The target is an MPN domain-containing protein from Chloroflexota, and the sequence here may be just one domain of it. The binding site combines helical surface, carrying aromatic, aliphatic and acidic side chains, with neighbouring loops that offer backbone hydrogen-bonding groups.

Target sequence: MLKISKQVGDRLISHALEESPNECCGLLLGQAGNDYPEITEIREITNIVNSPTRYQMDPQEYVNAWQESERRSLDVIACYHSHTRGANRFSETDRRLALENGWIDFPFVLVVLHDKVNPKILAFNVDSSGKVEEITVELI

The binder is a 115-residue nanobody, numbered sequentially rather than by an antibody scheme.

Starting sequence: EVQLVESGGGLVQTGDSLRLSCAASGSISFIESMAWFRQAPGKQRELVARVTRRGTTNYADFAKVRFTISRDTAKQTVYLQMSSLRPEDTAVYYCAVNSYMTFYWGQGTQVTVSS

Predicted starting complex, target first:
């Protein structure tokens, strides 16, 4: 289970809508903690490829977000991106990149805008065997 | 680019301990995490343990009790302390570093645990 504050959940959806039809991206910060990680802050990061089907975080903003989390004693809990026209799922491309980039057992949050009136926030994990599992998201 | 130098592998007996180390060098401007993976003959490479910039650790289930990952940030070095080794721990152990969302691999060090 991945706990996301309602404020961050609202901001995730707003960021995805503001950048549509391009994909948005960023990092989610909080406490890795005891039983379930809790996300309490968002760091929006510029998507430097400006694409409705791909994302790449601005490298300097990415580094800045990690350094800020360190200064504030917050963990980087997840990364996120949006799908503006794609399927409501973690793609094979997403899985391959997670494995190639070594982001194993690290949550990926996906904001789905297939229906802009009813956007969805989904989360996924890739384990050491390459298996993708959906993580339950709880807005708190 | 990033260069990783692993050491500490070898042949040991069941029940022994080993400490693996891996020093990262080269054009390193930012590291998100450092990790150890292993690959036994005929098997997929699997995570053993990871440590982040803040020092948060993550262990595979088989490693939680017997292995400890640690990091020396001044030396850009990661360690894996392995205790109570078993024959099933026999594998090539790979150091890995995540830098700017790119994962760099070491060449691996062989650990062989005889019965």
């Amino acid at each position: 289970m991945l706990k996301i504050s309602k404020q961050v959940g609202d901001r995730l959806i707003s960021h995805a809508l503001e950048e549509s039809p391009n994909e948005c991206c960023g990092l989610l910060l909080g406490q890795a903690g005891n039983d379930y990680p809790e996300i309490t802050e968002i760091r929006e990061i510029t998507n430097i490829v400006n694409s409705p089907t791909r994302y790449q975080m601005d490298p300097q903003e990415y580094v800045n977000a990690w350094q800020e989390s360190e200064r504030r004693s917050l963990d980087v809990i997840a990364c996120y991106h949006s799908h503006t026209r794609g399927a409501n799922r973690f793609s094979e491309t997403d899985r391959r990149l997670a494995l190639e980039n070594g982001w194993i057992d690290f949550p990926f949050v996906l904001v789905v805008l297939h229906d802009k009136v009813n956007p969805k926030i989904l989360a996924f994990n890739v384990d050491s065997s390459g298996k993708v599992e959906e993580i339950t998201v709880e807005l708190i | 680019e990033v260069q990783l130098v692993e050491s500490g592998g070898g042949l040991v007996q069941t029940g022994d301990s080993l400490r693996l180390s891996c020093a990262a060098s080269g054009s390193i401007s930012f590291i998100e995490s450092m990790a150890w993976f292993r690959q036994a003959p005929g098997k997929q490479r699997e995570l053993v343990a990871r440590v982040t910039r803040r020092g948060t650790t993550n262990y595979a289930d088989f490693a939680k009790v017997r292995f400890t990952i640690s990091r020396d940030t001044a030396k850009q070095t990661v360690y894996l302390q392995m205790s109570s080794l078993r024959p099933e721990d026999t594998a090539v152990y790979y150091c890995a570093v995540n830098s700017y969302m790119t994962f760099y691999w070491g060449q691996g060090t062989q650990v062989t645990v005889s019965s």

All structures and binding effects described here are computed predictions, not measurements. Each mutant is built on, and compared with, the best design so far, which I call the working design.

## Mutant 1: positions 32 and 53

Carrying Glu32 to Ser and Arg53 to Ser, the binder is predicted to attach less firmly. In the starting design, Glu32 in CDR1 hydrogen-bonds to the target's Tyr62 and lies against its Tyr62, Trp66 and Trp103. Arg53 in CDR2 forms a salt bridge with the target's Glu70. The mutant has no reliable modelled pose, and either shortened side chain could be responsible. Both substitutions are dropped.

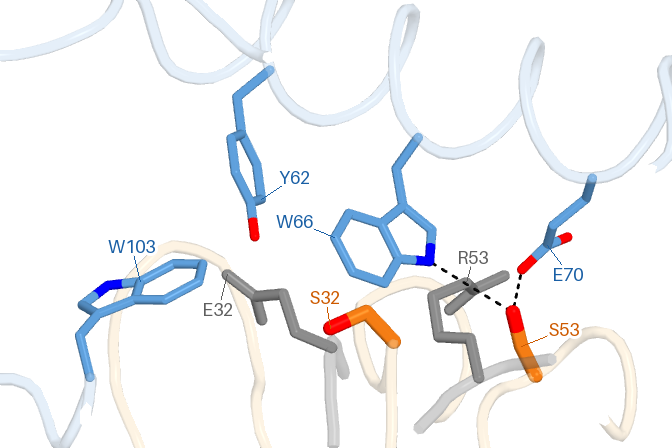
Glu32 to Ser and Arg53 to Ser near the target's Tyr62, Trp66, Glu70 and Trp103, with old side chains gray, new ones orange and target residues blue. Dashes in these pictures mark polar contacts in a single prediction; a bond that most other predictions lack is treated as absent in the text.

## Mutant 2: positions 30 and 53

With Phe30 to Tyr and Arg53 to Ser, predicted affinity rises. Phe30 in CDR1 rests on the target's Val63 and Trp66. Tyrosine keeps that packing, reaches the target's Gln67 and hydrogen-bonds to its Glu70. Ser53 replaces the salt bridge to Glu70 with a hydrogen bond. Elsewhere, the binder's Gln44 meets the target's Ser129, and its Arg54 gains a hydrogen bond to the target's Leu74 backbone.

Hydroxyls seem to suit this carboxylate, though neither substitution can take the credit alone. The pair enters the working design.

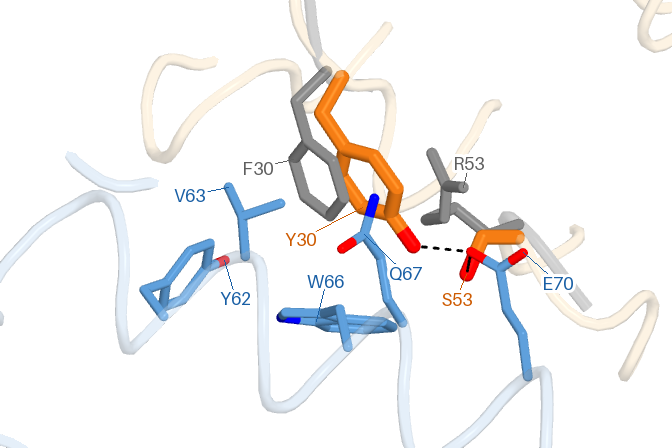
Phe30 to Tyr and Arg53 to Ser beside the target's Val63, Trp66, Gln67 and Glu70.

## Mutant 3: positions 30 and 56

Binding after Tyr30 to Met and Thr56 to Asn is predicted to be far weaker. Methionine has neither the ring nor the hydroxyl that Tyr30 uses. Thr56 in CDR2 touches and hydrogen-bonds to the target's Asp75, and asparagine, although polar, has a different reach. No dependable pose emerges to separate these effects, and neither change stays.

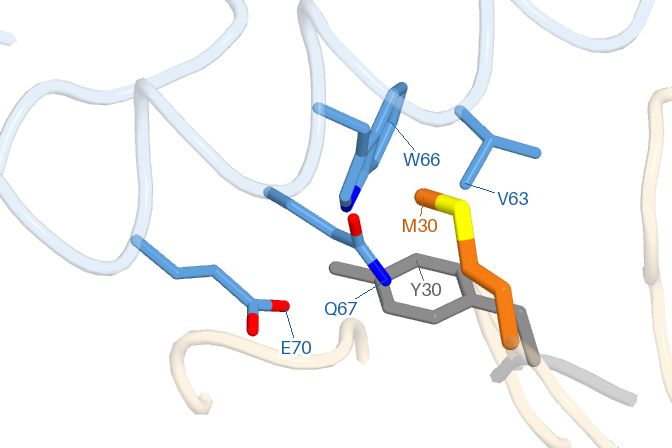
Tyr30 to Met beside the target's Val63, Trp66, Gln67 and Glu70.

## Mutant 4: positions 54 and 100

Carrying Arg54 to Ile and Tyr100 to Arg, the binder is expected to attach far less firmly. Arg54 in CDR2 forms a salt bridge with the target's Asp75 and hydrogen-bonds to the backbone of its Ser73 and Leu74. An isoleucine side chain can do neither. Tyr100 in CDR3 lies on the target's Pro59 and Val63, a nonpolar patch that may suit arginine poorly. The mutant cannot be placed with confidence, and both changes are discarded.

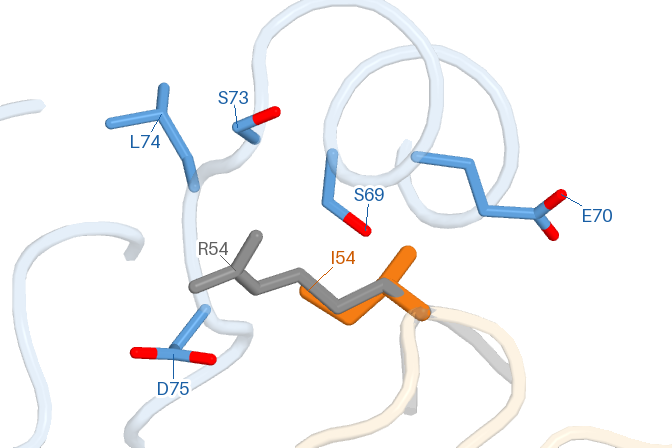
Arg54 to Ile, laid onto the earlier design's pose, near the target's Glu70, Ser73, Leu74 and Asp75.

## Mutant 5: positions 30 and 54

When Tyr30 to Leu is paired with Arg54 to Ser, predicted affinity falls sharply. Leucine cannot hydrogen-bond to the target's Glu70, and serine lacks the charge and length that arginine brings to the target's Asp75 loop. Either loss might explain why no convincing pose appears. The working design stays as it is.

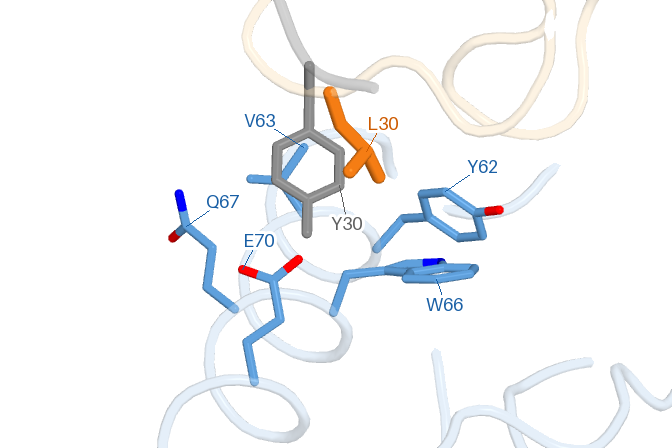
Tyr30 to Leu near the target's Val63, Trp66, Gln67 and Glu70.

## Mutant 6: position 100

Binding after Tyr100 to Leu is predicted to be stronger. Tyrosine packs against the target's Pro59 and Val63, whereas leucine only grazes its Tyr62 and Val63, so the contacts do not explain the gain. Perhaps a smaller side chain lets CDR3 settle more easily. Leu100 is carried forward.

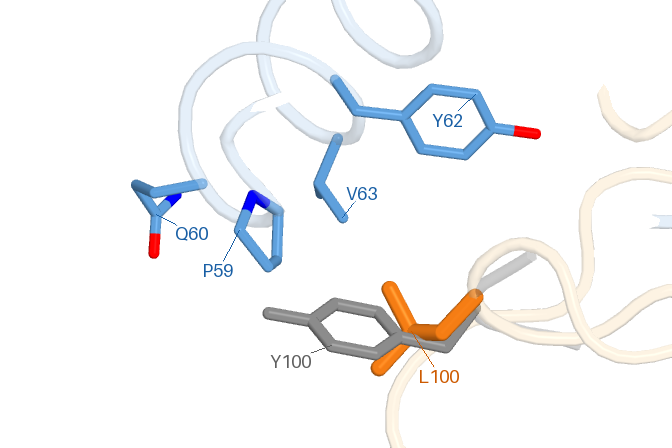
Tyr100 to Leu near the target's Pro59, Tyr62 and Val63.

## Mutant 7: positions 32 and 103

Carrying Glu32 to Ser and Phe103 to Ile, the binder should, by prediction, attach far less firmly. Phe103 in CDR3 sits against the target's Gly102 and Ile104, and its backbone hydrogen-bonds to that of the target's Glu100. Glu32 supplies the hydrogen bond to the target's Tyr62. The mutant has no trustworthy pose and is set aside, with Ser32 under suspicion because it also features in mutant 1.

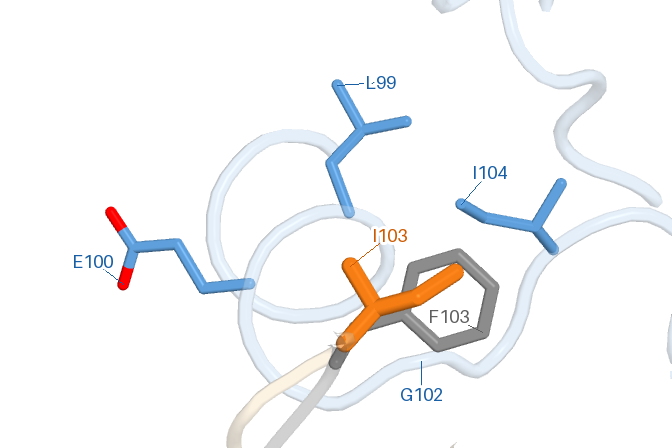
Phe103 to Ile, laid onto the earlier design's pose, near the target's Glu100, Gly102 and Ile104.

## Mutant 8: position 103

With Phe103 to Ile alone, predicted affinity holds about steady. Isoleucine still touches the target's Gly102, but the contact with its Ile104 and the backbone hydrogen bond to its Glu100 disappear. Those interactions look dispensable, which points to Ser32 as the problem in mutant 7. The working design keeps Phe103.

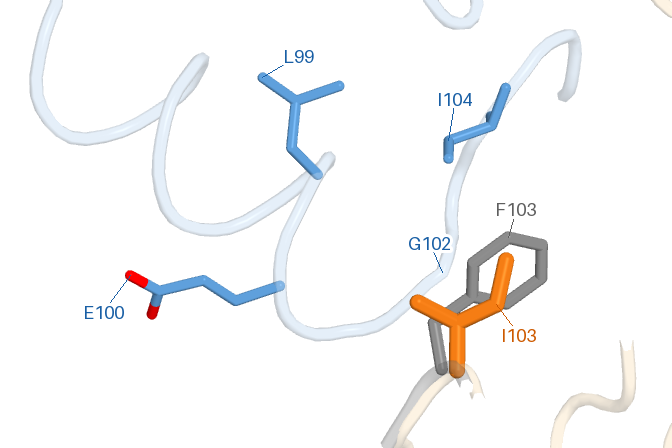
Phe103 to Ile beside the target's Glu100, Gly102 and Ile104.

## Mutant 9: positions 30 and 54

Binding after Tyr30 to Leu and Arg54 to Ile is computed to be much weaker. Both new side chains are purely hydrophobic, leaving nothing at these positions to pair with the target's Glu70 and Asp75. As with serine at 54 in mutant 5, the pose is unresolved and the blame cannot be divided. Neither change is kept.

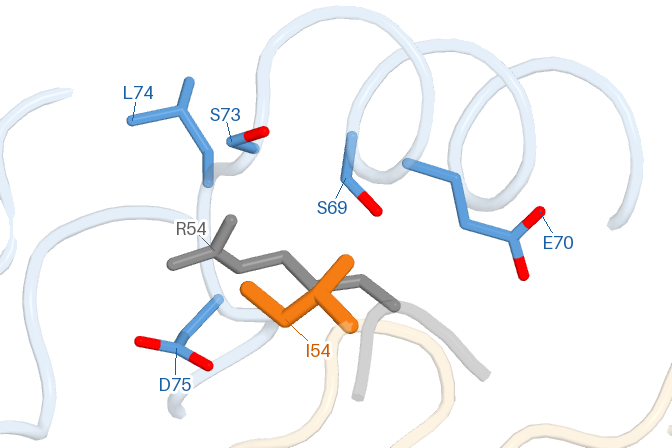
Arg54 to Ile near the target's Glu70, Ser73, Leu74 and Asp75.

## Mutant 10: positions 30 and 32

Carrying Tyr30 to Phe and Glu32 to Pro, the binder is predicted to attach much less firmly, with no settled pose. Phenylalanine lacks the hydroxyl for the target's Glu70, yet the starting design docks with it. That makes proline the likelier cause, since it cannot hydrogen-bond to the target's Tyr62 and may distort CDR1. Both are dropped.

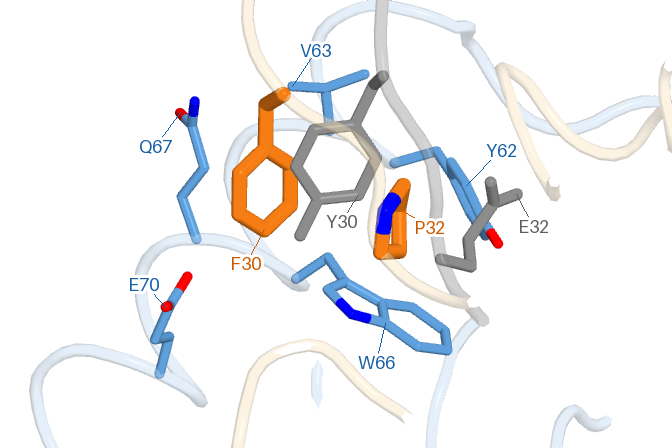
Tyr30 to Phe and Glu32 to Pro near the target's Tyr62, Val63, Trp66 and Glu70.

## Mutant 11: position 32

With Glu32 to Ser by itself, predicted affinity falls steeply. This substitution alone is enough to leave the binder without a credible pose. Glutamate lies along the target's Tyr62 and Trp66 while accepting a hydrogen bond from the tyrosine, and serine is probably too short to do the same. Glu32 stays.

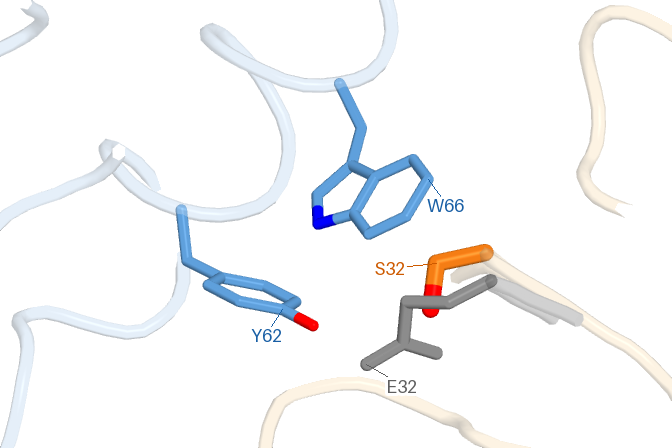
Glu32 to Ser beside the target's Tyr62 and Trp66.

## Mutant 12: positions 100 and 103

Binding after Leu100 to Glu and Phe103 to Ile is predicted to be stronger. The binder's new Glu100 packs against the target's Val63, which leucine only brushes. Ile103 gives up phenylalanine's contacts and rests on the target's Asn101. The binder's Tyr30 also gains packing with the target's Glu70, while its Arg54 loses it.

Ile103 alone makes little difference in mutant 8, so the gain probably comes from the glutamate or the combination. No salt bridge appears to explain a benefit from the charge. Both substitutions join the working design.

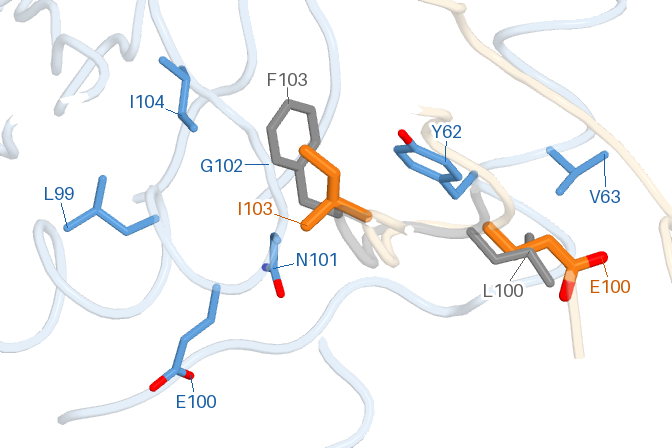
Leu100 to Glu and Phe103 to Ile near the target's Tyr62, Val63, Asn101 and Gly102.

## Mutant 13: positions 30 and 103

Carrying Tyr30 to Phe and Ile103 to Leu, the binder is expected to attach less firmly. Phe30 still covers the target's Val63, Trp66 and Gln67, but loses both packing and hydrogen bonding with its Glu70. Leu103 keeps the target's Asn101 and adds its Gly102. The missing hydroxyl is the more plausible cause, though it is not isolated. Neither change is adopted.

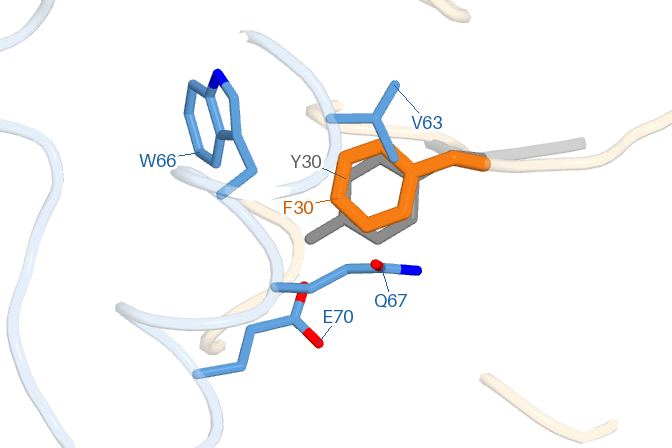
Tyr30 to Phe beside the target's Val63, Trp66, Gln67 and Glu70.

## Mutant 14: positions 50 and 103

With Arg50 to Pro and Ile103 to Leu, predicted affinity drops a long way. Arg50 in CDR2 hydrogen-bonds to the target's Ile104 backbone, whereas proline makes no lasting contact and may disturb the binder's strand. Leu103 touches the target's Gly102 instead of its Asn101. The binder's Arg54 loses packing with the target's Asp75, while its Met101 picks up the target's Trp103. I suspect the proline, but it is not tested alone. Both changes are rejected.

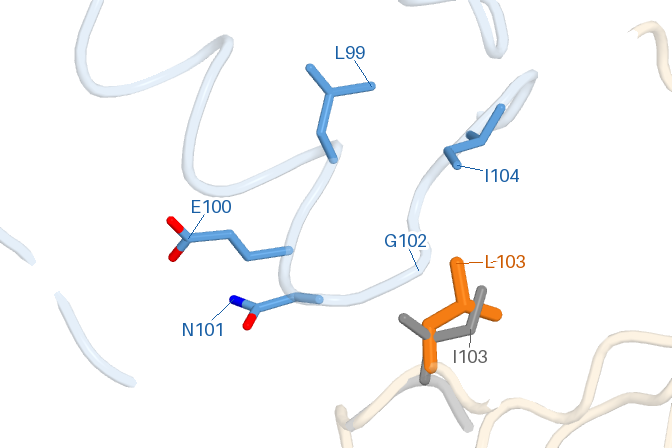
Ile103 to Leu near the target's Asn101, Gly102 and Ile104.

## Mutant 15: position 30

Binding after Tyr30 to Lys is predicted to be far weaker, and the pose becomes uncertain. Lysine could in principle pair with the target's Glu70, but it offers no flat ring to lay over the target's Val63 and Trp66. A complementary charge apparently cannot replace that packing. Tyr30 stays.

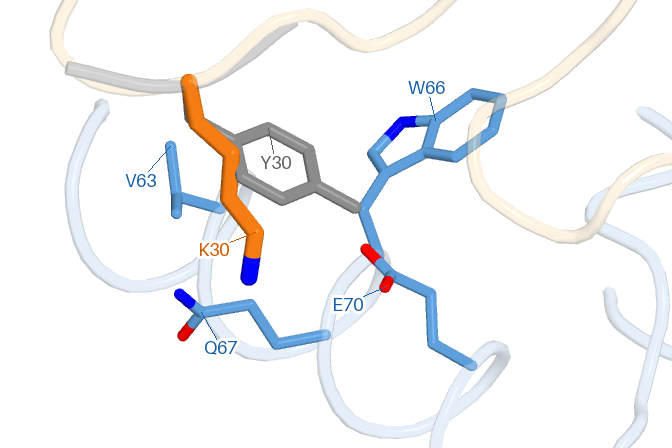
Tyr30 to Lys, laid onto the earlier design's pose, near the target's Val63, Trp66, Gln67 and Glu70.

## What the target wants

The best design is mutant 12, which differs from the start by Phe30 to Tyr, Arg53 to Ser, Tyr100 to Glu and Phe103 to Ile. Its predicted binding is far better than the starting design's, and its modelled interface is moderately confident.

Final sequence: EVQLVESGGGLVQTGDSLRLSCAASGSISYIESMAWFRQAPGKQRELVARVTSRGTTNYADFAKVRFTISRDTAKQTVYLQMSSLRPEDTAVYYCAVNSEMTIYWGQGTQVTVSS

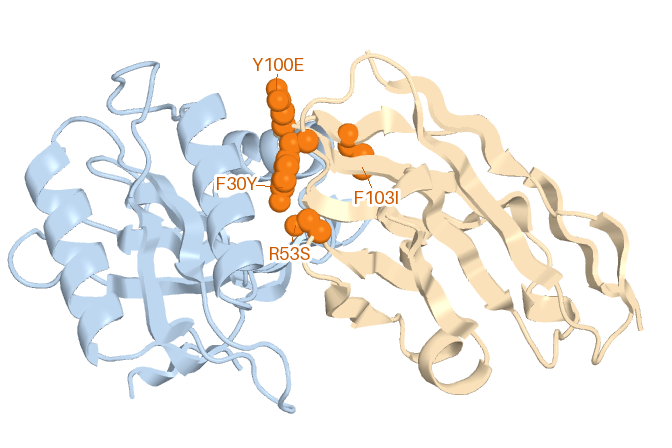
The final complex, with the target pale blue, the binder pale orange and side chains that differ from the start as orange spheres.

Against the target's helix, the predictions favor a ring at binder position 30, preferably tyrosine, covering Val63 and Trp66 and hydrogen-bonding to Glu70. They favor glutamate at 32 to reach the target's Tyr62, and serine serves at 53 alongside Tyr30.

For the target's loops, they favor keeping the binder's Arg54 and Thr56 at Asp75 and its Arg50 at the Ile104 backbone, although these are only changed in pairs with other positions. The binder's Asn98 and Met101 also contribute contacts but are untested.

CDR3 looks more forgiving at the positions tried: leucine or glutamate is preferred to tyrosine at 100, and phenylalanine or isoleucine serves at 103. The clearest things to avoid are serine at 32 and lysine at 30. Other nonaromatic residues at 30, proline at 32 or 50, and loss of Arg54 all appear only in mutants with much weaker predicted binding.